# Nanobody mutations at the surface of a bacterial thioredoxin family protein

The target was a thioredoxin family protein from bacteria, and the binder was a nanobody (VHH) of 126 residues.

Target sequence: MFLYSRTGCCLCEGLEQRLRDLNLEQDIHPLTLVVVDIDSSDCSAPLRAQYDLEVPVLVLEDTELPRVSPRLSGDGLRHWLQRVCATVCAKEPGSD

Starting nanobody: EVQLQASGGGLVQAGGSLRLSCAASGRLSPNTDVAWFRQAPGKEREFVTAILLAFDKTSYTDSVKGRFTISRDNAKNTVYLEMNSLKPEDTAVYYCATTRRPSLEPLIGESDYYYWGQGTQVTVSS

Co-folded model of the target and the binder:
């Protein structure tokens, strides 16, 4: 699961922390969280331009996830992720 | 939906050059890989090169390193394969492919790519 983020973005940093608190790698659904700082020199200009006004953005497989409420945390966030992962995994490739 | 069209193939003598184009009819996300694969007669399709658009990272199979260059033109929504110092062993149908699956490194597996164009024939004569 990829999190497109920006240093100094309170919403980005808060979401990253809440996701790490869920222990995603050892839970029922073993997800790896990859955080991409869109301002990093490693990022292409088109990537930065796409997410500049939209961070934080979560992408699971080939699917951009719905925006997460800043108030959603703990078991509520875990349940939301389980539902979203089930929906994404049920889709066939090329169903965009 | 992305539809891909590979073009620019043809007949060339050994040591010659060709430039292939992979034009996308739909939007290429900056999160995607674009790759070239090739299939020689009677052989399995094999990886040639890829570019990971998010980070401008490239990967080449060993047999083409130093001879082939992958590049992109964002304004034209097109990826190019410049082939130099061509050899008879490079004779194949060349396919471009893409995936929207984010990664940190270029993907090299045929099964990693979901969207495929029709191929373009490259023939290198001695």
């Amino acid at each position: 699961m990829f999190l497109y983020s920006r240093t100094g973005c309170c919403l980005c940093e808060g979401l990253e922390q809440r996701l790490r608190d869920l222990n995603l790698e050892q839970d029922i659904h073993p997800l790896t969280l990859v955080v991409v700082d869109i301002d990093s020199s490693d990022c292409s200009a088109p990537l930065r331009a796409q997410y500049d006004l939209e961070v934080p953005v979560l992408v699971l497989e080939d699917t951009e996830l719905p925006r997460v409420s800043p108030r959603l945390s703990g078991d509520g966030l875990r349940h939301w992720l389980q539902r979203v992962c089930a929906t994404v995994c049920a889709k066939e490739p090329g169903s965009d | 939906e992305v539809q891909l069209q590979a073009s620019g193939g043809g007949l060339v003598q050994a040591g010659g050059s060709l430039r292939l184009s992979c034009a996308a009819s739909g939007r290429l996300s900056p999160n995607t890989d674009v790759a070239w694969f090739r299939q020689a007669p009677g052989k399995e399709r094999e990886f040639v090169t890829a570019i990971l658009l998010a980070f401008d990272k490239t990967s080449y199979t060993d047999s083409v390193k130093g001879r082939f260059t992958i590049s992109r033109d964002n304004a034209k929504n097109t990826v190019y394969l410049e082939m130099n110092s061509l050899k008879p062993e490079d004779t194949a149908v060349y396919y471009c492919a893409t995936t929207r699956r984010p990664s940190l490194e270029p993907l090299i597996g045929e099964s990693d790519y979901y969207y495929w164009g029709q191929g373009t024939q490259v023939t290198v004569s001695s």

The site on the target combined a largely hydrophobic strand surface (F2, Y4, V34, V36, V59) with a helix (A45, P46, L47, Q50, Y51). More polar loops bordered it, contributing D42, C43 and S44, the acidic E61, D62 and E64, and S95 near the C terminus.

All structures and binding outcomes described here were predicted by computation, and none came from an assay. Numbering is sequential along each chain and follows no antibody scheme. Every mutation was in the nanobody, and each mutant was built from and compared with the reference, meaning the best design up to that point.

## 1. F55→M and L104→A

In the starting design, F55 of CDR2 lay against target V36, D42 and C43, while L104 of CDR3 covered target F2 and V34. Changing both was predicted to be very harmful, and the mutant could not be placed reliably on the target. Losing an aromatic ring and most of a leucine probably removed too much hydrophobic surface, though the two effects could not be separated.

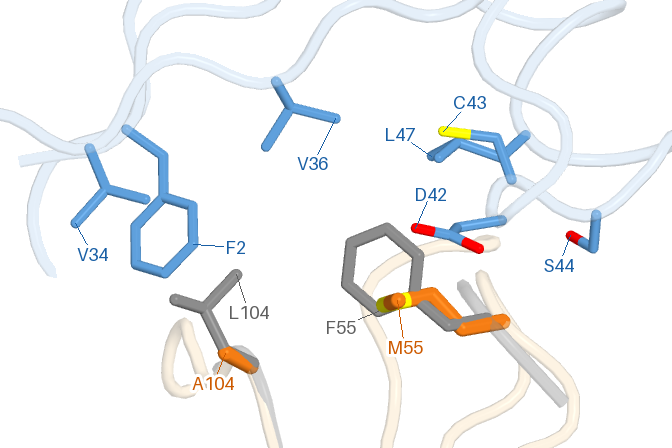
F55→M and L104→A laid onto the earlier pose, with old side chains in gray, new ones in orange, and target residues including F2, V34, V36 and C43 in blue. Dashes in these pictures mark polar contacts in a single prediction; the description keeps to bonds found in a majority of the models.

## 2. P30→R and P102→I

P30 in CDR1 rested on the target helix at P46, L47 and Q50, and P102 in CDR3 met target F2 and V59. The result was a large predicted loss, with no dependable binding mode to inspect. A long, charged arginine may have suited the helix patch poorly, or a β-branched isoleucine may have distorted CDR3.

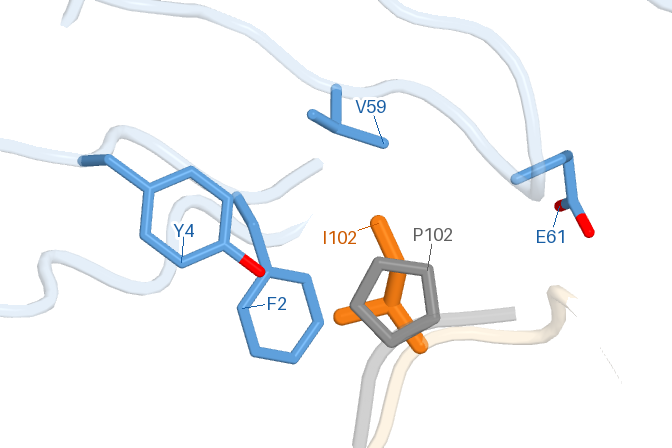
P102→I superimposed on the earlier pose, beside target F2, Y4, V59 and E61.

## 3. P30→L and F55→R

Leucine replaced the proline on the target helix, and arginine replaced the phenylalanine next to target V36, D42 and C43. Together they were predicted to impair binding severely, so the starting design remained the reference. No convincing complex emerged. Although arginine might in principle pair with target D42, its charge could have been costly beside target V36.

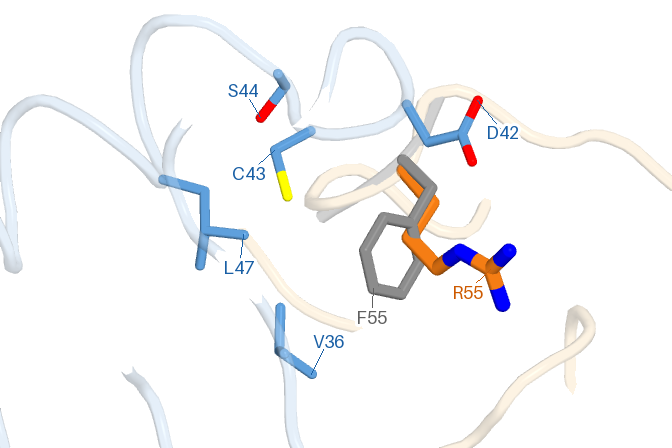
F55→R overlaid on the earlier pose, near target V36, D42 and C43.

## 4. P30→L and P102→L

Both prolines became leucine, one facing target P46, L47 and Q50, the other target F2 and V59. This pair was predicted to improve binding, and the mutant became the reference.

L30 kept the same helix contacts. L102 still touched target F2, gave up V59, and formed a main-chain hydrogen bond with the backbone of target E61. Elsewhere, nanobody R27 gained a hydrogen bond to target Q50 and nanobody N31 settled against target V59 and D62, while nanobody R101 lost its salt bridge to target E61. Proline has no amide hydrogen and restricts the backbone, so replacing it plausibly let the loops fit more closely. Neither mutation could take the credit alone, but the presence of L30 here cast suspicion on F55→R in the previous mutant.

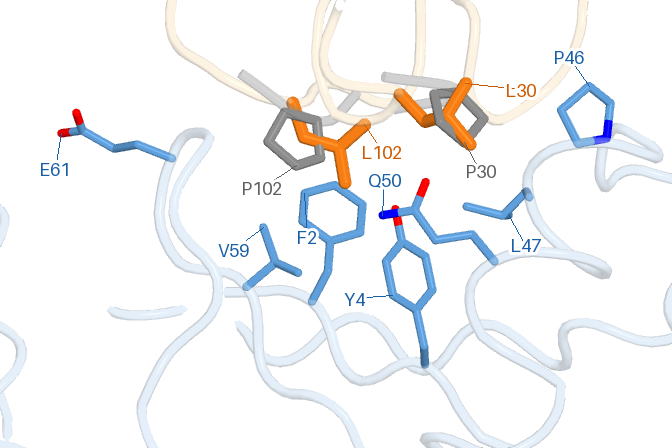
P30→L and P102→L with target F2, P46, L47, Q50, V59 and E61.

## 5. L30→I and N31→E

L30 sat on the target helix, and its neighbor N31 hydrogen-bonded to target Y4 and Y51 while touching V59 and D62. The double mutation was predicted to destabilize the complex greatly, leaving its geometry uncertain. Glutamate seemed the likelier cause, since it lacks asparagine's side-chain donor and would bring negative charge close to target D62, but isoleucine may also have contributed.

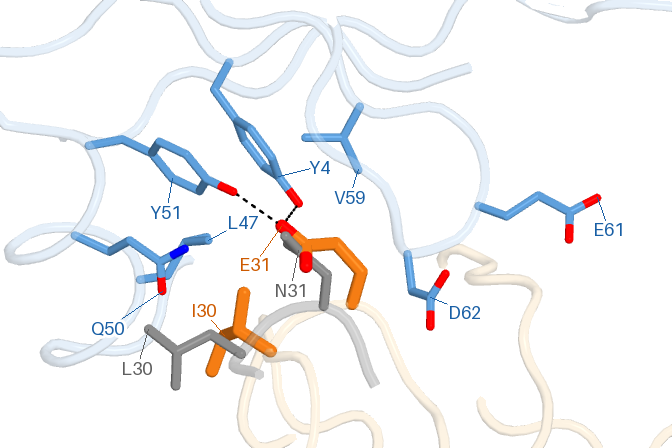
L30→I and N31→E among target Y4, L47, Q50, Y51 and D62.

## 6. T32→I and F55→V

T32 in CDR1 only grazed target D62, whereas F55 in this reference leaned on target V36 and C43. A large predicted loss followed, and the nanobody had no well-defined position. Valine was probably too short to fill the space of the phenyl ring, although the effect of I32 was not isolated.

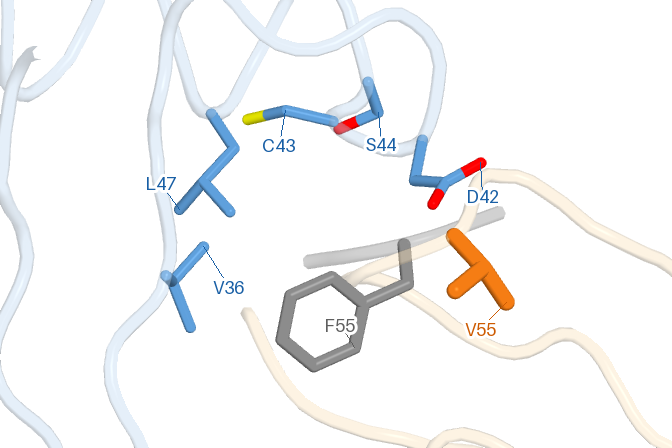
F55→V beside target V36, D42, C43, S44 and L47.

## 7. T32→V and R100→G

T32, with its marginal contact to target D62, was mutated along with R100 of CDR3, which touched target P93 and shared a backbone hydrogen bond with target D62. The combination was predicted to be helpful, and both mutations were carried forward.

V32 remained at the fringe of target D62. G100 preserved the backbone bond but no longer reached target P93, which suggested that the arginine side chain was dispensable. No new contact explained the gain; glycine may simply have eased the local backbone conformation.

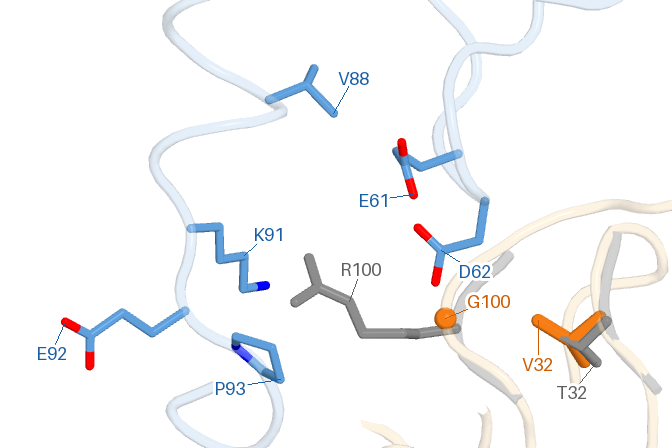
T32→V and R100→G with target E61, D62 and P93.

## 8. L30→F

Phenylalanine alone was introduced, in place of the leucine spanning target P46, L47 and Q50. It was predicted to be strongly harmful. F30 retained only the contact with target Q50, so the rigid ring apparently could not settle onto the nonpolar part of the helix as leucine had. Shape seemed to matter here as well as hydrophobicity.

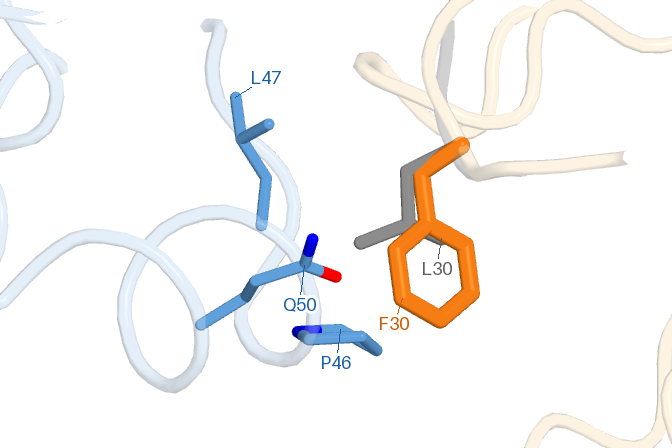
L30→F at target P46, L47 and Q50.

## 9. S29→N

S29 in CDR1 made only glancing contact with target D62. Asparagine was predicted to stabilize the complex, and this mutant took over as the reference. N29 formed a hydrogen bond to the backbone of target D62. With no other mutation present, the gain belonged to this position, most likely because the longer amide reached a partner that serine could not.

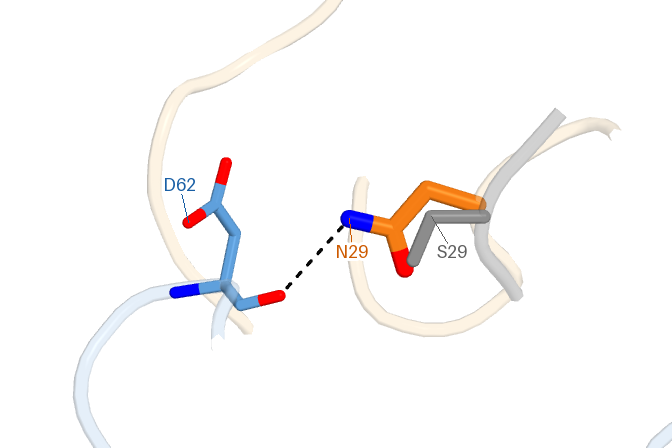
S29→N next to target D62.

## 10. L104→W and Y115→S

L104 lay over target F2 and V34, and Y115, late in CDR3, brushed target D62 and S95. The pair was predicted to impair binding and was not kept.

W104 held the old contacts and extended to target V36 and D42, while S115 had no lasting partner. Nanobody V32 also closed onto target D62, and nanobody F55 onto target F2. These added contacts did not account for the loss. The bulky indole may have strained the fit, or removing the tyrosine may have affected the loop.

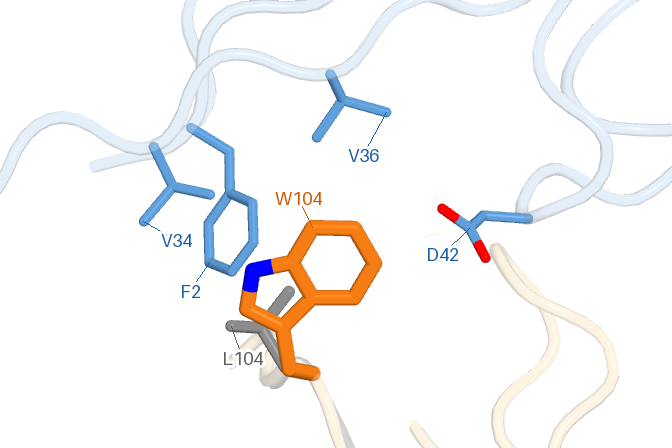
L104→W with target F2, V34, V36 and D42.

## 11. N31→I and L102→T

N31 supplied the hydrogen bonds to target Y4 and Y51, and L102 combined contact with target F2 and a backbone bond to target E61. Replacing them was predicted to destabilize the complex severely, and no trustworthy arrangement was found. An isoleucine side chain cannot bond to tyrosine hydroxyls, and threonine offers a phenyl ring less nonpolar surface, so either could have been responsible.

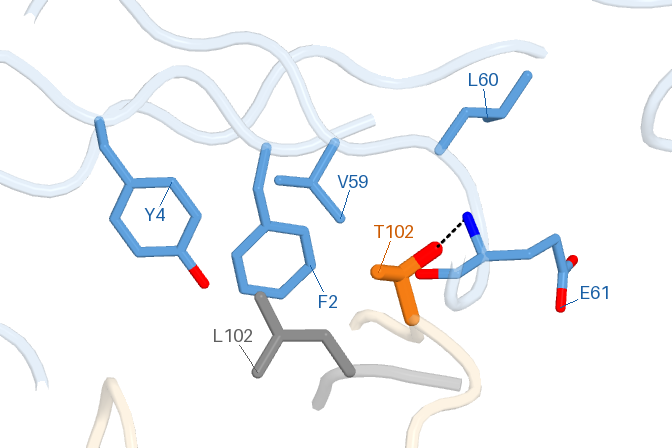
L102→T near target F2, Y4, V59 and E61.

## 12. N31→M and V32→N

Methionine replaced the asparagine bonded to target Y4 and Y51, and asparagine replaced the valine at the edge of target D62. The predicted loss was large, with the binding mode unresolved. As with the other replacements of N31, removal of the amide was a plausible cause, but a second mutation again clouded the interpretation.

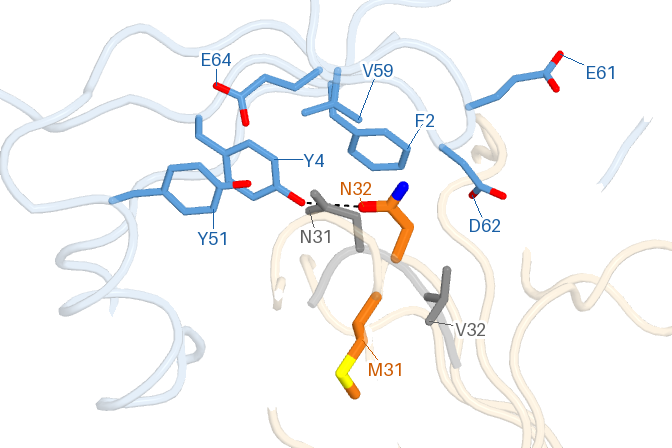
N31→M and V32→N among target Y4, Y51, V59 and D62.

## 13. Y115→M

Y115, which only skimmed target D62 and S95, was now changed by itself. Methionine was predicted to be harmless but offered no clear gain, so the reference kept tyrosine. M115 made no persistent contact with the target, suggesting that the ring had contributed little to the interface.

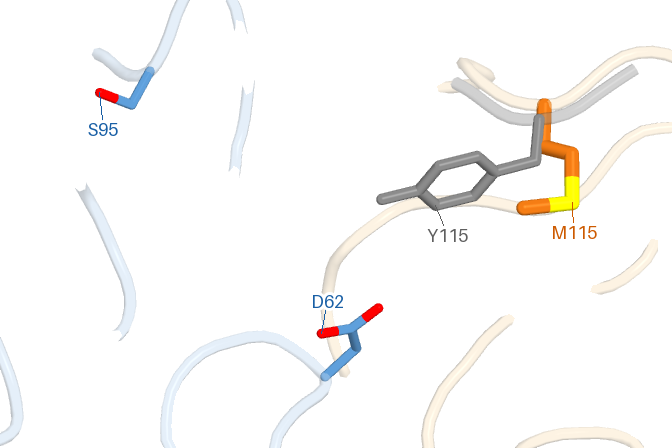
Y115→M with target D62 and S95.

## 14. S103→E and Y114→R

In CDR3, S103 lightly touched target F2, and Y114 had no stable target partner. These mutations were predicted to be very harmful.

E103 did not engage the target, R114 formed a salt bridge with target E61, and nanobody V32 moved against target D62. The contacts did not explain so large a loss. A new charge near the hydrophobic strands or a change in CDR3 shape might have outweighed the salt bridge.

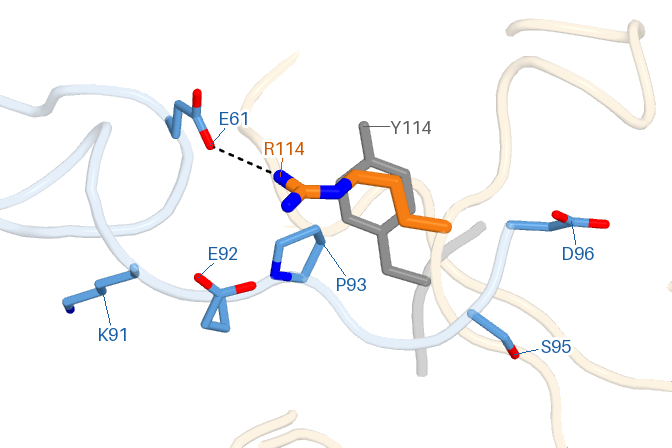
Y114→R with target E61 and C-terminal residues including P93 and D96.

## 15. F55→V and Y114→W

F55, against target V36, D42 and C43, was shortened to valine, while the unengaged Y114 became tryptophan. The mutant was predicted to impair binding greatly and had no reliable orientation on the target. Valine at 55 had now fared badly with two different companions, which strengthened the inference that the ring mattered.

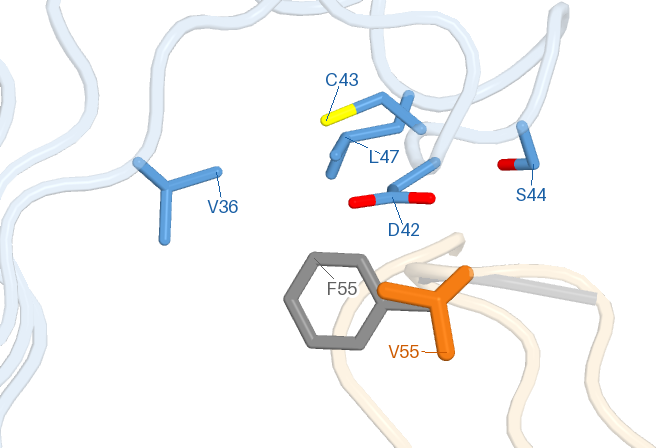
F55→V laid onto the earlier pose, facing target V36, D42 and C43.

## 16. L53→N and D56→Q

Both of these CDR2 residues met target S44, L53 through a backbone hydrogen bond and D56 by resting against it. Their replacement brought a large predicted loss, and the complex could not be modelled with confidence. A backbone bond does not require leucine, so the mutations may instead have disturbed the loop shape that presented it, or the fit of residue 56.

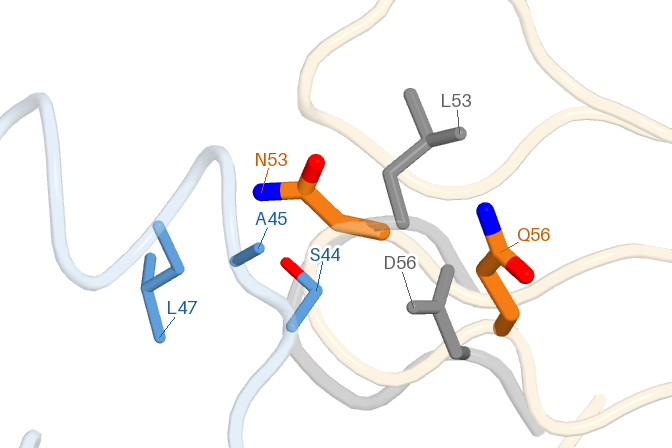
L53→N and D56→Q superimposed on the earlier pose, with target S44, A45 and L47.

## 17. D56→S

Here D56, beside target S44, was mutated alone. Serine was predicted to destabilize the complex strongly, again without a credible bound structure. That modest contact hardly explained such sensitivity, and the aspartate may have helped to organize the CDR2 turn. Its removal could also have been enough to account for the previous mutant.

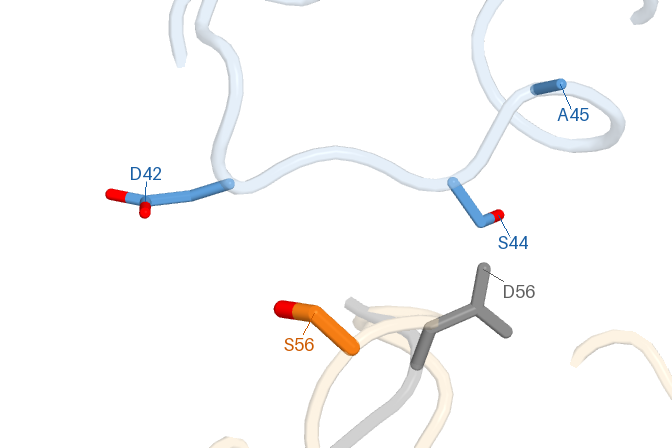
D56→S overlaid on the earlier pose, near target D42, S44 and A45.

## 18. L104→Y

Tyrosine replaced the leucine on target F2 and V34. It was predicted to be harmful, and the reference stood. Y104 kept both contacts and added target V36. As with tryptophan, a larger ring touched more of the target yet fared worse, suggesting that a compact aliphatic side chain fitted this surface better.

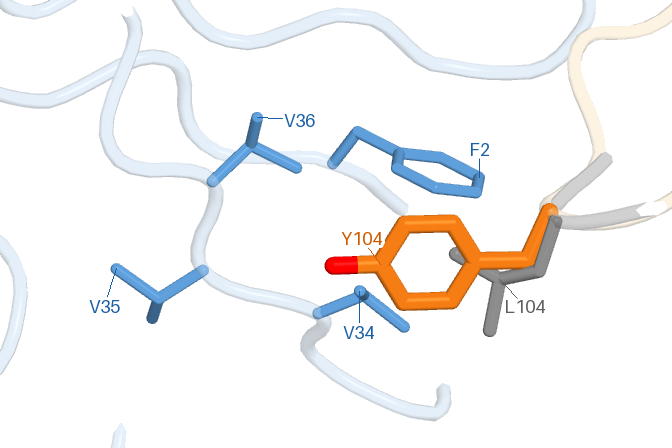
L104→Y with target F2, V34, V35 and V36.

## The final design

The best design was mutant 9, which carried S29→N, P30→L, T32→V, R100→G and P102→L. It represented a large predicted gain over the starting nanobody, and its interface was modelled with confidence.

Final nanobody: EVQLQASGGGLVQAGGSLRLSCAASGRLNLNVDVAWFRQAPGKEREFVTAILLAFDKTSYTDSVKGRFTISRDNAKNTVYLEMNSLKPEDTAVYYCATTGRLSLEPLIGESDYYYWGQGTQVTVSS

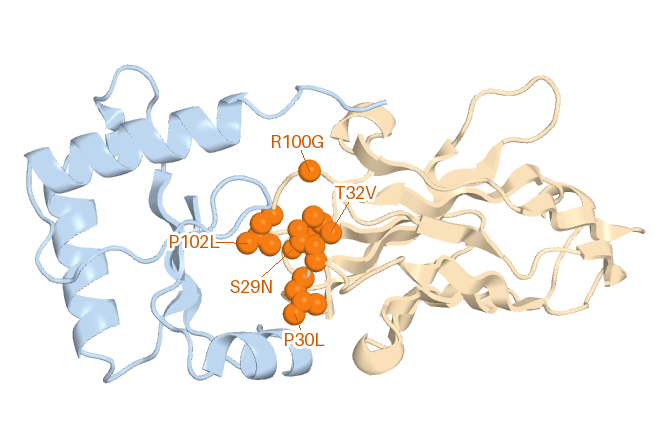
The final complex, with the target in pale blue, the nanobody in pale orange, and side chains that differ from the start as orange spheres.

## What the predictions favored

In CDR1, the predictions favored a medium-sized aliphatic residue between two amides. Nanobody L30 fitted target P46, L47 and Q50, N29 bonded to the backbone of target D62, and N31 bonded to target Y4 and Y51. Framework residues R72 and N74 added contact with target P46.

In CDR2, they favored the starting residues: an aromatic F55 against target V36, D42 and C43, backbone bonds from L53 and A54 to target S44, and aspartate at 56. The evidence for D56 was direct, whereas that for N31 and F55 came from consistent losses in double mutants.

In CDR3, they favored leucines at 102 and 104 over target F2, with L104 also reaching target V34, and backbone bonds from G100 and L102 to target D62 and E61, respectively. Peripheral position 115 accepted methionine.

The predictions argued against aromatic rings at nanobody positions 30 and 104, and against replacing N31, F55 or D56. Despite the target's acidic loop, a salt bridge to its E61 was lost in one predicted gain and formed in one large predicted loss. This site appeared to reward well-sized nonpolar side chains and well-placed hydrogen bonds more than extra bulk or charge.